Single-residue variants of a minibinder modelled against D-allulose-6-phosphate 3-epimerase

The target was D-allulose-6-phosphate 3-epimerase from Candidatus Dojkabacteria, possibly one domain of the full protein; enzymes of this family interconvert the phosphorylated sugars allulose 6-phosphate and fructose 6-phosphate. The binder was a 93-residue helical minibinder.

Target sequence: MSQNIIRIKPAVLAADPEEFAAQIYACEDFCSEIDIDIINWTRNAGKTISAEQALMCKTTGTNFSFDLMMDHPAEIFDLLAEDSRVNTVLYNLHSKDNVLKLVHKTQDADMLAGISVNPESTLTDLEKYLAWVDIVQIMTIEPGAQGNPFLKERLQLVTELRSTGFTGLIGLDGGINLETIEIVKNYKIDFVSVGSAISRASSPSLMYHKLVTAVS

Starting binder sequence: DIMERLAEKLDKLDILQFERLYRKALRRGIDEEDVEEFLEDLLRYLDRGGEFEPDLFSDRDLFDEIRRRRDRGRISYRDFLDFVRRIRRRRRR

In silico complex, binder last:
């Protein structure tokens, strides 16, 4: 019997600042930490607002956890480090920058640092980061496009990671809803990032609490 | 150690965030005693059956309260309970 406590983390993926602000304000009613997806890369056609635009949104006591799906996340490091709301940064292994160096810089700036691993990545691809990162996020969907299928086979990487003795946080992102939560809750994970299932619900707060109940 | 005692009550994400905040507070010149007093009040709250919701406190909430303790010089456990009540009112009932 697992004694895992799994955190539900609302995620915002927005095409423009108006959509971003609306989603942030809806989530502030029930959460003080929100995952912010930034897509600006050559992996696919996915694109969001910029981190600069996201940080212009005024909040009333919200922390931001940034998920950087970018070719060159180093270019916005200073921007993130200067905003006191940013407590966590995840670097995608698609990055063309030196991710390990960015992890160290992020931790030196009193933020949590992690990596996000795309569906093609194996344990071997991430091993050099495990001694240093606070967080490994496993993508359970092909990132950057809506409607991609939930990739349940990626859950085997959770088991592999735990077998290495990794003591940091393991999270999942992609395709998490009331149906798939029943599958993933049986794995040794610490959080799930939930986007459209919450943002597109008629009541985001009610959906959030249903997901919390499902993992309790 | 206060963090070990909190770990018996809070999830792993909360503990990692509090460890980060503890380090951040010390680097910004907040006395270790002020940070520990806040965390002991939180532990006392949890020991007495207080509910800790995962996203109850932000970085701003914690730093503002710790600075208030430093500015006033003496803060009671009642002040901690008032702080929690104020934060809960901000999060709709």
């Amino acid at each position: 019997m697992s004694q895992n406590i799994i955190r539900i983390k609302p995620a915002v993926l927005a095409a423009d600042p108006e959509e971003f602000a609306a989603q942030i304000y809806a989530c502030e009613d029930f959460c003080s930490e929100i995952d912010i997806d930034i897509i600006n890369w050559t992996r696919n056609a996915g694109k969001t607002i910029s981190a600069e635009q996201a940080l212009m949104c005024k909040t009333t006591g919200t922390n931001f956890s940034f998920d950087l799906m970018m070719d060159h996340p180093a270019e916005i490091f200073d921007l993130l480090a200067e905003d006191s709301r940013v407590n966590t940064v995840l670097y995608n292994l698609h990055s063309k920058d030196n991710v390990l160096k960015l992890v160290h810089k992020t931790q030196d700036a009193d933020m949590l640092a992690g990596i996000s691993v795309n569906p093609e990545s194996t344990l071997t691809d991430l091993e050099k980061y495990l001694a240093w990162v606070d967080i490994v996020q496993i993508m359970t969907i092909e990132p950057g496009a809506q409607g991609n299928p939930f990739l349940k086979e990626r859950l085997q990487l959770v088991t592999e990671l735990r077998s290495t003795g990794f003591t940091g946080l393991i999270g999942l992102d992609g395709g998490i809803n009331l149906e798939t939560i029943e599958i993933v809750k049986n794995y040794k994970i610490d959080f799930v990032s939930v986007g459209s299932a919450i943002s597109r619900a008629s009541s985001p707060s009610l959906m959030y609490h249903k997901l919390v109940t499902a993992v309790s | 150690d206060i963090m070990e005692r909190l770990a018996e009550k809070l999830d792993k994400l909360d503990i990692l965030q509090f460890e980060r905040l503890y380090r951040k507070a010390l680097r910004r010149g907040i006395d270790e005693e002020d940070v520990e007093e806040f965390l002991e009040d939180l532990l006392r709250y949890l020991d007495r059956g207080g509910e800790f919701e995962p996203d109850l406190f932000s970085d701003r909430d914690l730093f503002d309260e710790i600075r208030r303790r430093r500015d006033r010089g003496r803060i009671s456990y009642r002040d901690f309970l008032d702080f929690v009540r104020r934060i809960r009112r901000r999060r709709r009932r």

The structures and the outcomes below are all computed, not measured: each effect was read from a predicted complex, scored where the two proteins meet. Whether any of these designs binds in reality is unknown.

The modelled site on the target is mixed in character. Basic residues (Arg7, Lys9, Arg162) lie among acidic ones (Glu28, Glu33, Asp108, Asp110, Asp190), with greasy patches at Ile5, Leu112, Leu169 and Phe191 and a polar stretch around Ser32, Gly61 and Asn63. In the starting design, binder helix 2 supplied most of the contacts. Its Asp14 formed a salt bridge with the target's Arg7, its Leu16 lay against Leu112 and Leu169, and its Arg27 paired with Asp110. A loop and the start of helix 4 (Pro54 to Asp59) covered Arg7, Ser32, Gly61 and Asn63, and Arg91 in helix 5 reached Ser32. Each variant below was built on the running best, which at first was the starting design.

The first mutation was arginine 20 to tyrosine, in helix 2. The arginine lay against the target's Asn87, Asp110, Met111 and Leu112, and its side chain hydrogen-bonded to the backbone of Asp110. Predicted affinity was far lower, and the running best was kept. The model did not settle on a reliable placement for the variant, so no new contacts can be read. A likely reason is the loss of a long, positively charged side chain beside an acidic residue.

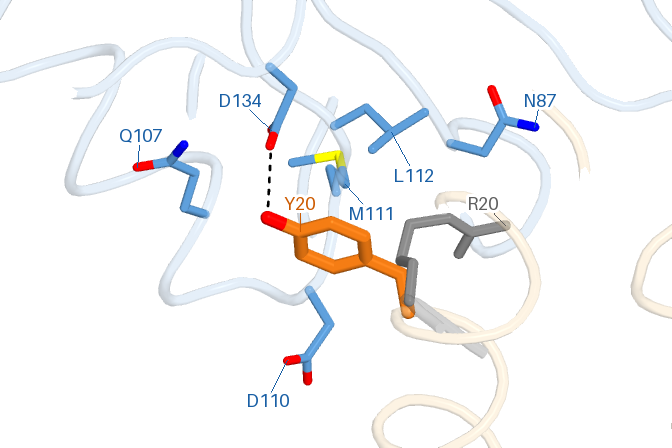
Close-up of arginine 20 to tyrosine, with the old side chain in gray, the new one in orange and target residues Asn87, Gln107, Asp110, Met111, Leu112 and Asp134 in blue. In every panel, a dashed line is a polar contact in that particular model; the discussion ignores those that don't recur across predictions.

Next came phenylalanine 57 to leucine, in the loop before helix 4, where the phenylalanine made only marginal contact with the target's Ser32. The variant underperformed the running best in silico and was set aside. Its binding pose was uncertain. So slight a contact does not explain the drop; the smaller, non-aromatic side chain may support the loop less well.

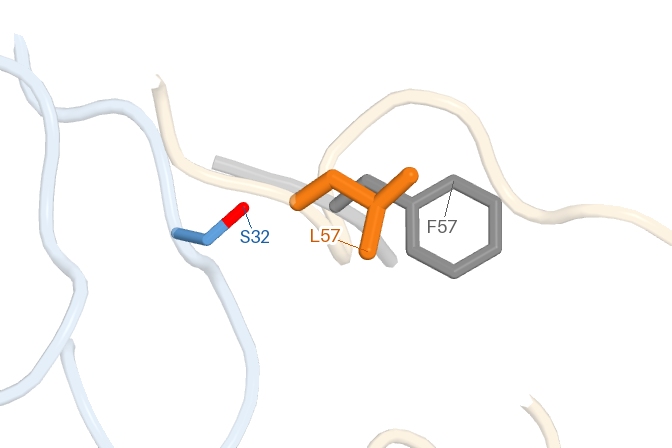
Close-up of phenylalanine 57 to leucine, with target residue Ser32 drawn.

In the middle of helix 2, glutamine 17 rested against the target's Leu112. The mutation was glutamine 17 to glutamate, which is similar in size but negatively charged. It was strongly disfavored by the calculation and was not carried forward. No dependable pose emerged to show where the glutamate would go, but placing a full charge against a greasy leucine is probably costly.

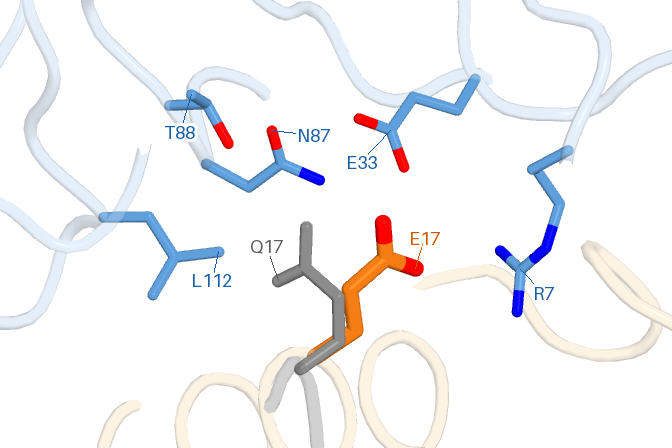
Close-up of glutamine 17 to glutamate, with target residues Arg7, Glu33, Asn87, Thr88 and Leu112 drawn.

Lysine 24 to asparagine changed a residue further along helix 2 whose side chain lay against the target's Asp110. The mutation is expected to reduce affinity by a large margin, and lysine 24 stayed. The variant's placement on the target could not be trusted. Asparagine is shorter and uncharged, so it probably gave up a favorable attraction to the aspartate.

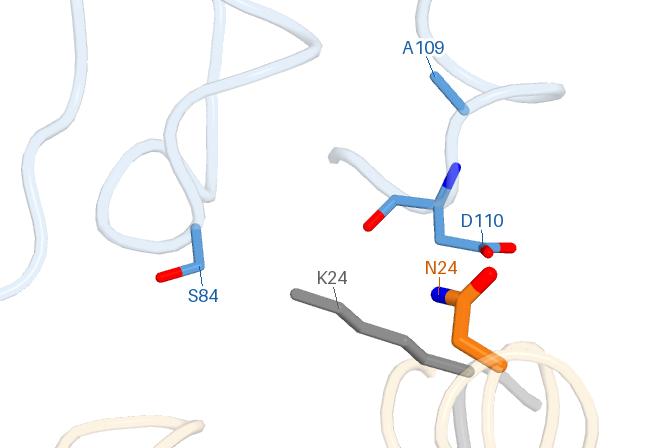
Close-up of lysine 24 to asparagine, with the variant laid onto the earlier design's pose and target residues Ser84, Ala109 and Asp110 drawn.

Lysine 12 to asparagine altered the beginning of helix 2. The lysine formed a salt bridge with the target's Asp190, hydrogen-bonded through its side chain to the backbone of Gly168 and lay along Leu169, although it also sat near the like-charged Arg162. Predicted affinity was lower, and the running best did not change. The modelled pose was again unreliable. Asparagine has no charge with which to replace the salt bridge, which plausibly outweighed any relief from the nearby arginine.

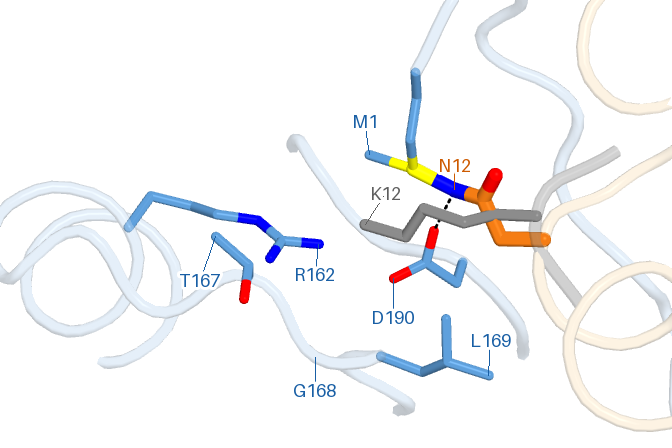
Close-up of lysine 12 to asparagine, with target residues Met1, Arg162, Thr167, Gly168, Leu169 and Asp190 drawn.

Attention then moved to helix 5 with arginine 91 to lysine. The arginine packed against the target's Ser32. The calculation put the variant level with the running best, which was retained. In the model, the lysine side chain hydrogen-bonded to the backbone of Glu28 and Cys31. Keeping a long, positively charged side chain probably preserved what this position offers.

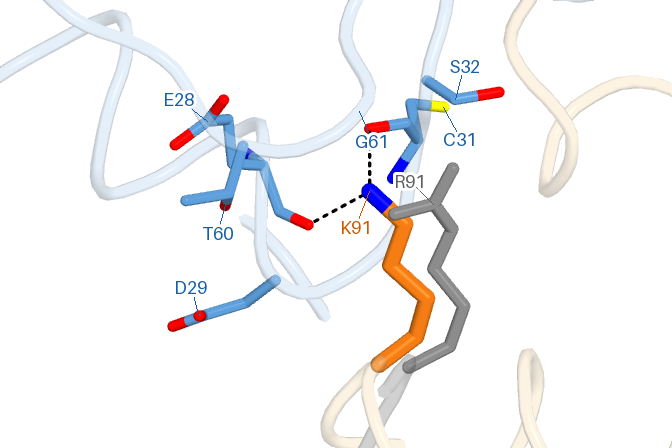
Close-up of arginine 91 to lysine, with target residues Glu28, Asp29, Cys31, Ser32, Thr60 and Gly61 drawn.

Leucine 56 to asparagine changed a loop residue that only grazed the target's Ser32. Predicted affinity was essentially unchanged, and leucine 56 remained. The asparagine made similarly slight contact with Phe30 and Ser32, while the salt bridge between the binder's Lys12 and the target's Asp190 was no longer seen. A side chain this peripheral probably has little influence, whether greasy or polar.

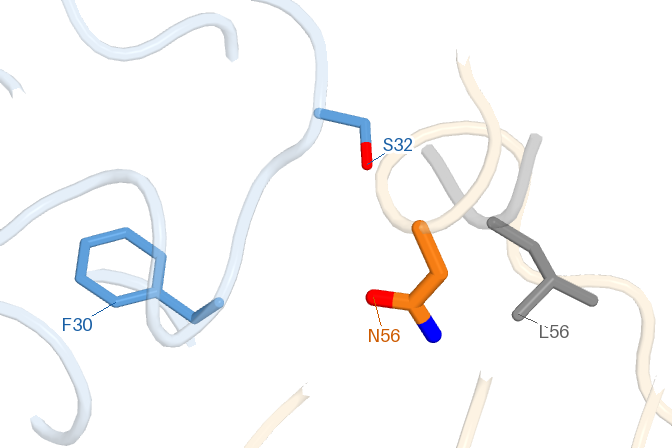
Close-up of leucine 56 to asparagine, with target residues Phe30 and Ser32 drawn.

A second mutation at the helix 5 position was arginine 91 to methionine, again replacing the side chain that packed on the target's Ser32. This variant fell far short of the running best in silico and was dropped. The model gave no trustworthy pose. Methionine is fairly long but uncharged, so, set beside the lysine result, the loss suggests that positive charge matters here more than length alone.

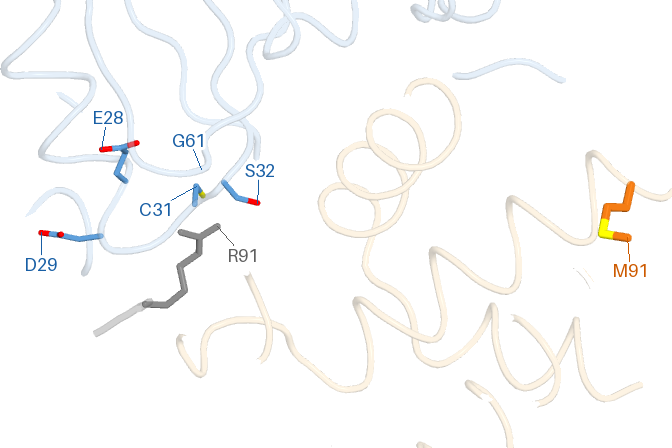
Close-up of arginine 91 to methionine, with the variant laid onto the earlier design's pose and target residues Glu28, Asp29, Cys31, Ser32 and Gly61 drawn.

Leucine 13 to arginine returned to helix 2, where the leucine packed against the target's Arg7 and Leu169. The calculation neither favored nor disfavored the change, and the running best stood. The arginine kept both packing contacts and gained a salt bridge with Glu33, but it also came close to Arg7 and Lys9. The new attraction was probably offset by repulsion between like charges.

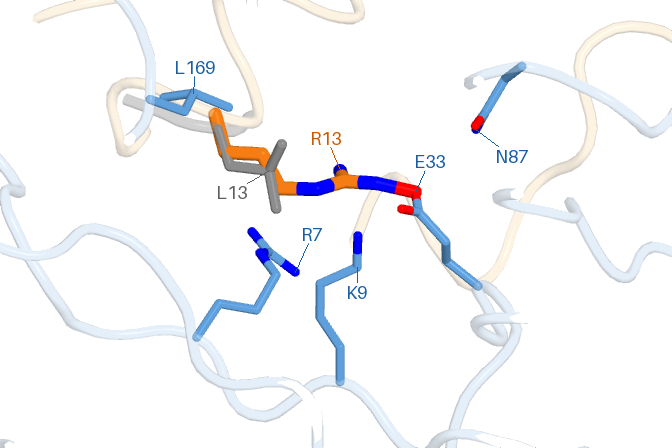
Close-up of leucine 13 to arginine, with target residues Arg7, Lys9, Glu33, Asn87 and Leu169 drawn.

The same residue, still leucine in the running best and still packed on the target's Arg7 and Leu169, was then changed by the mutation leucine 13 to tyrosine. Predicted affinity was far higher, and tyrosine 13 was carried forward into the new running best. The tyrosine packed on Arg7, Lys9, Leu169 and Phe191, and its side chain hydrogen-bonded to Lys9 and Glu33. Elsewhere, the binder's Lys24 gained a side-chain hydrogen bond to the backbone of Ser84. An aromatic ring with a polar hydroxyl probably suits this mix of greasy and charged neighbors, without adding a charge.

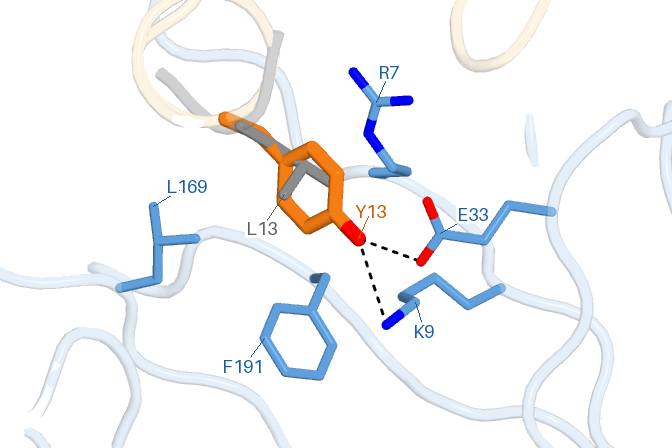
Close-up of leucine 13 to tyrosine, with target residues Arg7, Lys9, Glu33, Leu169 and Phe191 drawn.

On this new background came lysine 24 to glutamate. The lysine now hydrogen-bonded to the backbone of the target's Ser84 as well as lying against Asp110. The mutation was heavily disfavored by the calculation, and lysine 24 was kept. No firm pose was obtained. Reversing the charge beside an aspartate would be expected to cause repulsion, in keeping with the earlier loss on changing this lysine to asparagine.

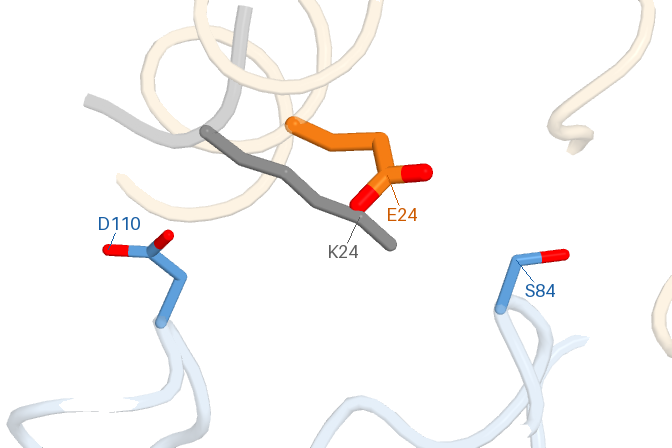
Close-up of lysine 24 to glutamate, with the variant laid onto the earlier design's pose and target residues Ser84 and Asp110 drawn.

Arginine 90 to tyrosine affected the neighbor of Arg91 in helix 5, a residue that just reached the target's Thr60 and Gly61. The mutation is expected to reduce affinity, and it was not adopted. The tyrosine held no lasting contact with the target, and the binder's Arg91 no longer packed on Ser32. The bulkier ring may have disturbed that neighboring contact.

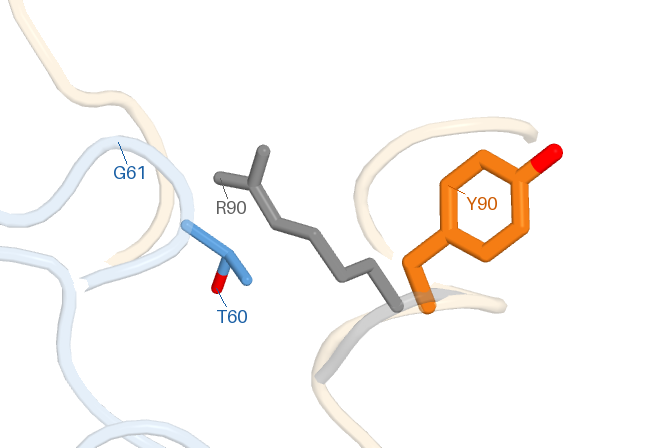
Close-up of arginine 90 to tyrosine, with target residues Thr60 and Gly61 drawn.

Alanine 7 to proline fell within helix 1, where the alanine brushed the target's Met1 and Ser2. The variant underperformed in silico, leaving the running best as it was. The proline made no persistent contact with the target. Because proline fits poorly inside a helix, the cost may lie in the binder's own fold more than in the small contact lost.

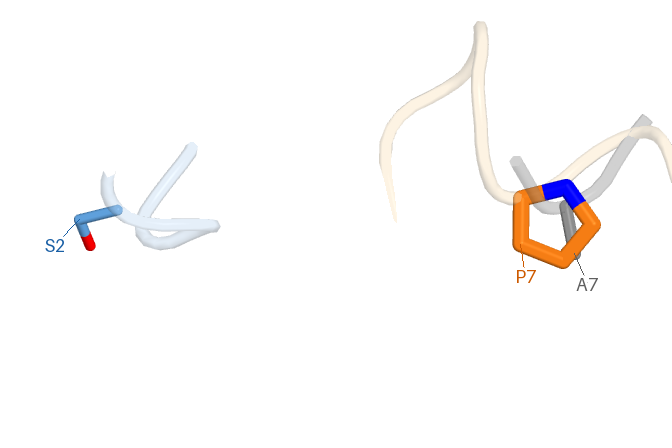
Close-up of alanine 7 to proline, with target residue Ser2 drawn.

Arginine 60 to tyrosine changed a helix 4 residue at the margin of the interface, with only a faint contact to the target's Thr59. Predicted affinity dropped sharply, and arginine 60 was retained. The variant had no well-defined pose, and the contacts do not explain so large an effect.

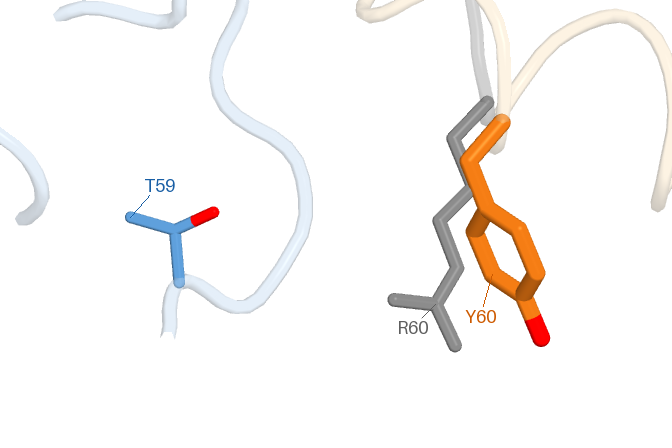
Close-up of arginine 60 to tyrosine, with the variant laid onto the earlier design's pose and target residue Thr59 drawn.

Aspartate 11 to proline altered the loop just before helix 2. The aspartate packed on the target's Ile5 and formed a salt bridge with Arg7. The variant greatly outperformed the running best in silico, so proline 11 joined tyrosine 13 in the design. The proline still packed on Ile5, but the salt bridge was gone, as was a side-chain hydrogen bond from the binder's Asp59 to Asn63. The listed contacts therefore do not account for the gain; proline's rigidity may favor the loop leading into the helix.

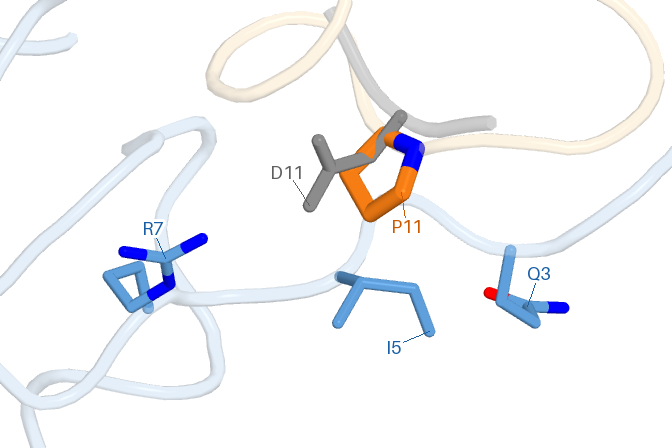
Close-up of aspartate 11 to proline, with target residues Gln3, Ile5 and Arg7 drawn.

The best design overall carried tyrosine 13 and proline 11, and its predicted affinity was far higher than that of the starting design: DIMERLAEKLPKYDILQFERLYRKALRRGIDEEDVEEFLEDLLRYLDRGGEFEPDLFSDRDLFDEIRRRRDRGRISYRDFLDFVRRIRRRRRR

In its confidently modelled interface, Asp14 kept the salt bridge with the target's Arg7, Lys12 the one with Asp190 and Arg27 the one with Asp110. The side chain of Arg91 hydrogen-bonded to the backbone of Glu28 and Gly61.

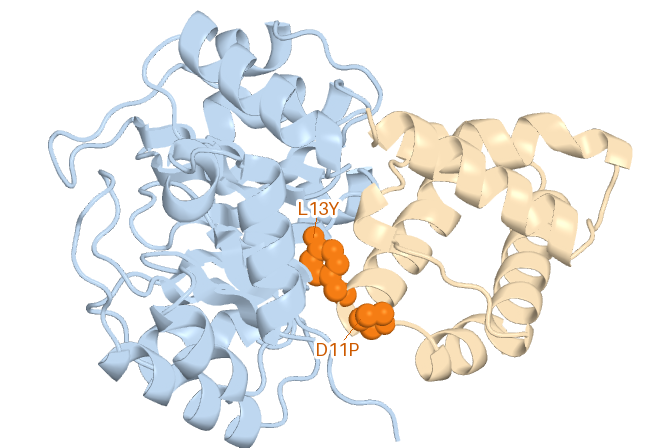
The whole final complex, with the target in pale blue, the binder in pale orange and the side chains that differ from the start shown as orange spheres.

Taken together, the predictions favor a binder whose helix 2 matches this target's alternating charged and greasy surface. Position 13 is best served by tyrosine, which can pack and hydrogen-bond at once; leucine and arginine were about equal and well behind it. Position 24 calls for lysine near Asp110, since both a neutral and an acidic replacement were costly. Arginine at 20 and lysine at 12 are also favored, though only one alternative was tried at each. Position 17, against Leu112, should stay uncharged rather than become glutamate. In helix 5, position 91 accepts arginine or lysine but not methionine, which points to a need for positive charge. Proline is favored at 11, in the loop, even at the price of a salt bridge, but disfavored at 7, inside a helix; the reason for the gain remains uncertain. Phenylalanine 57 is worth keeping, while position 56 tolerates a polar side chain. Finally, the edge of the interface is not free to vary: tyrosine at 60 or 90 is best avoided, even though the arginines there hardly touch the target.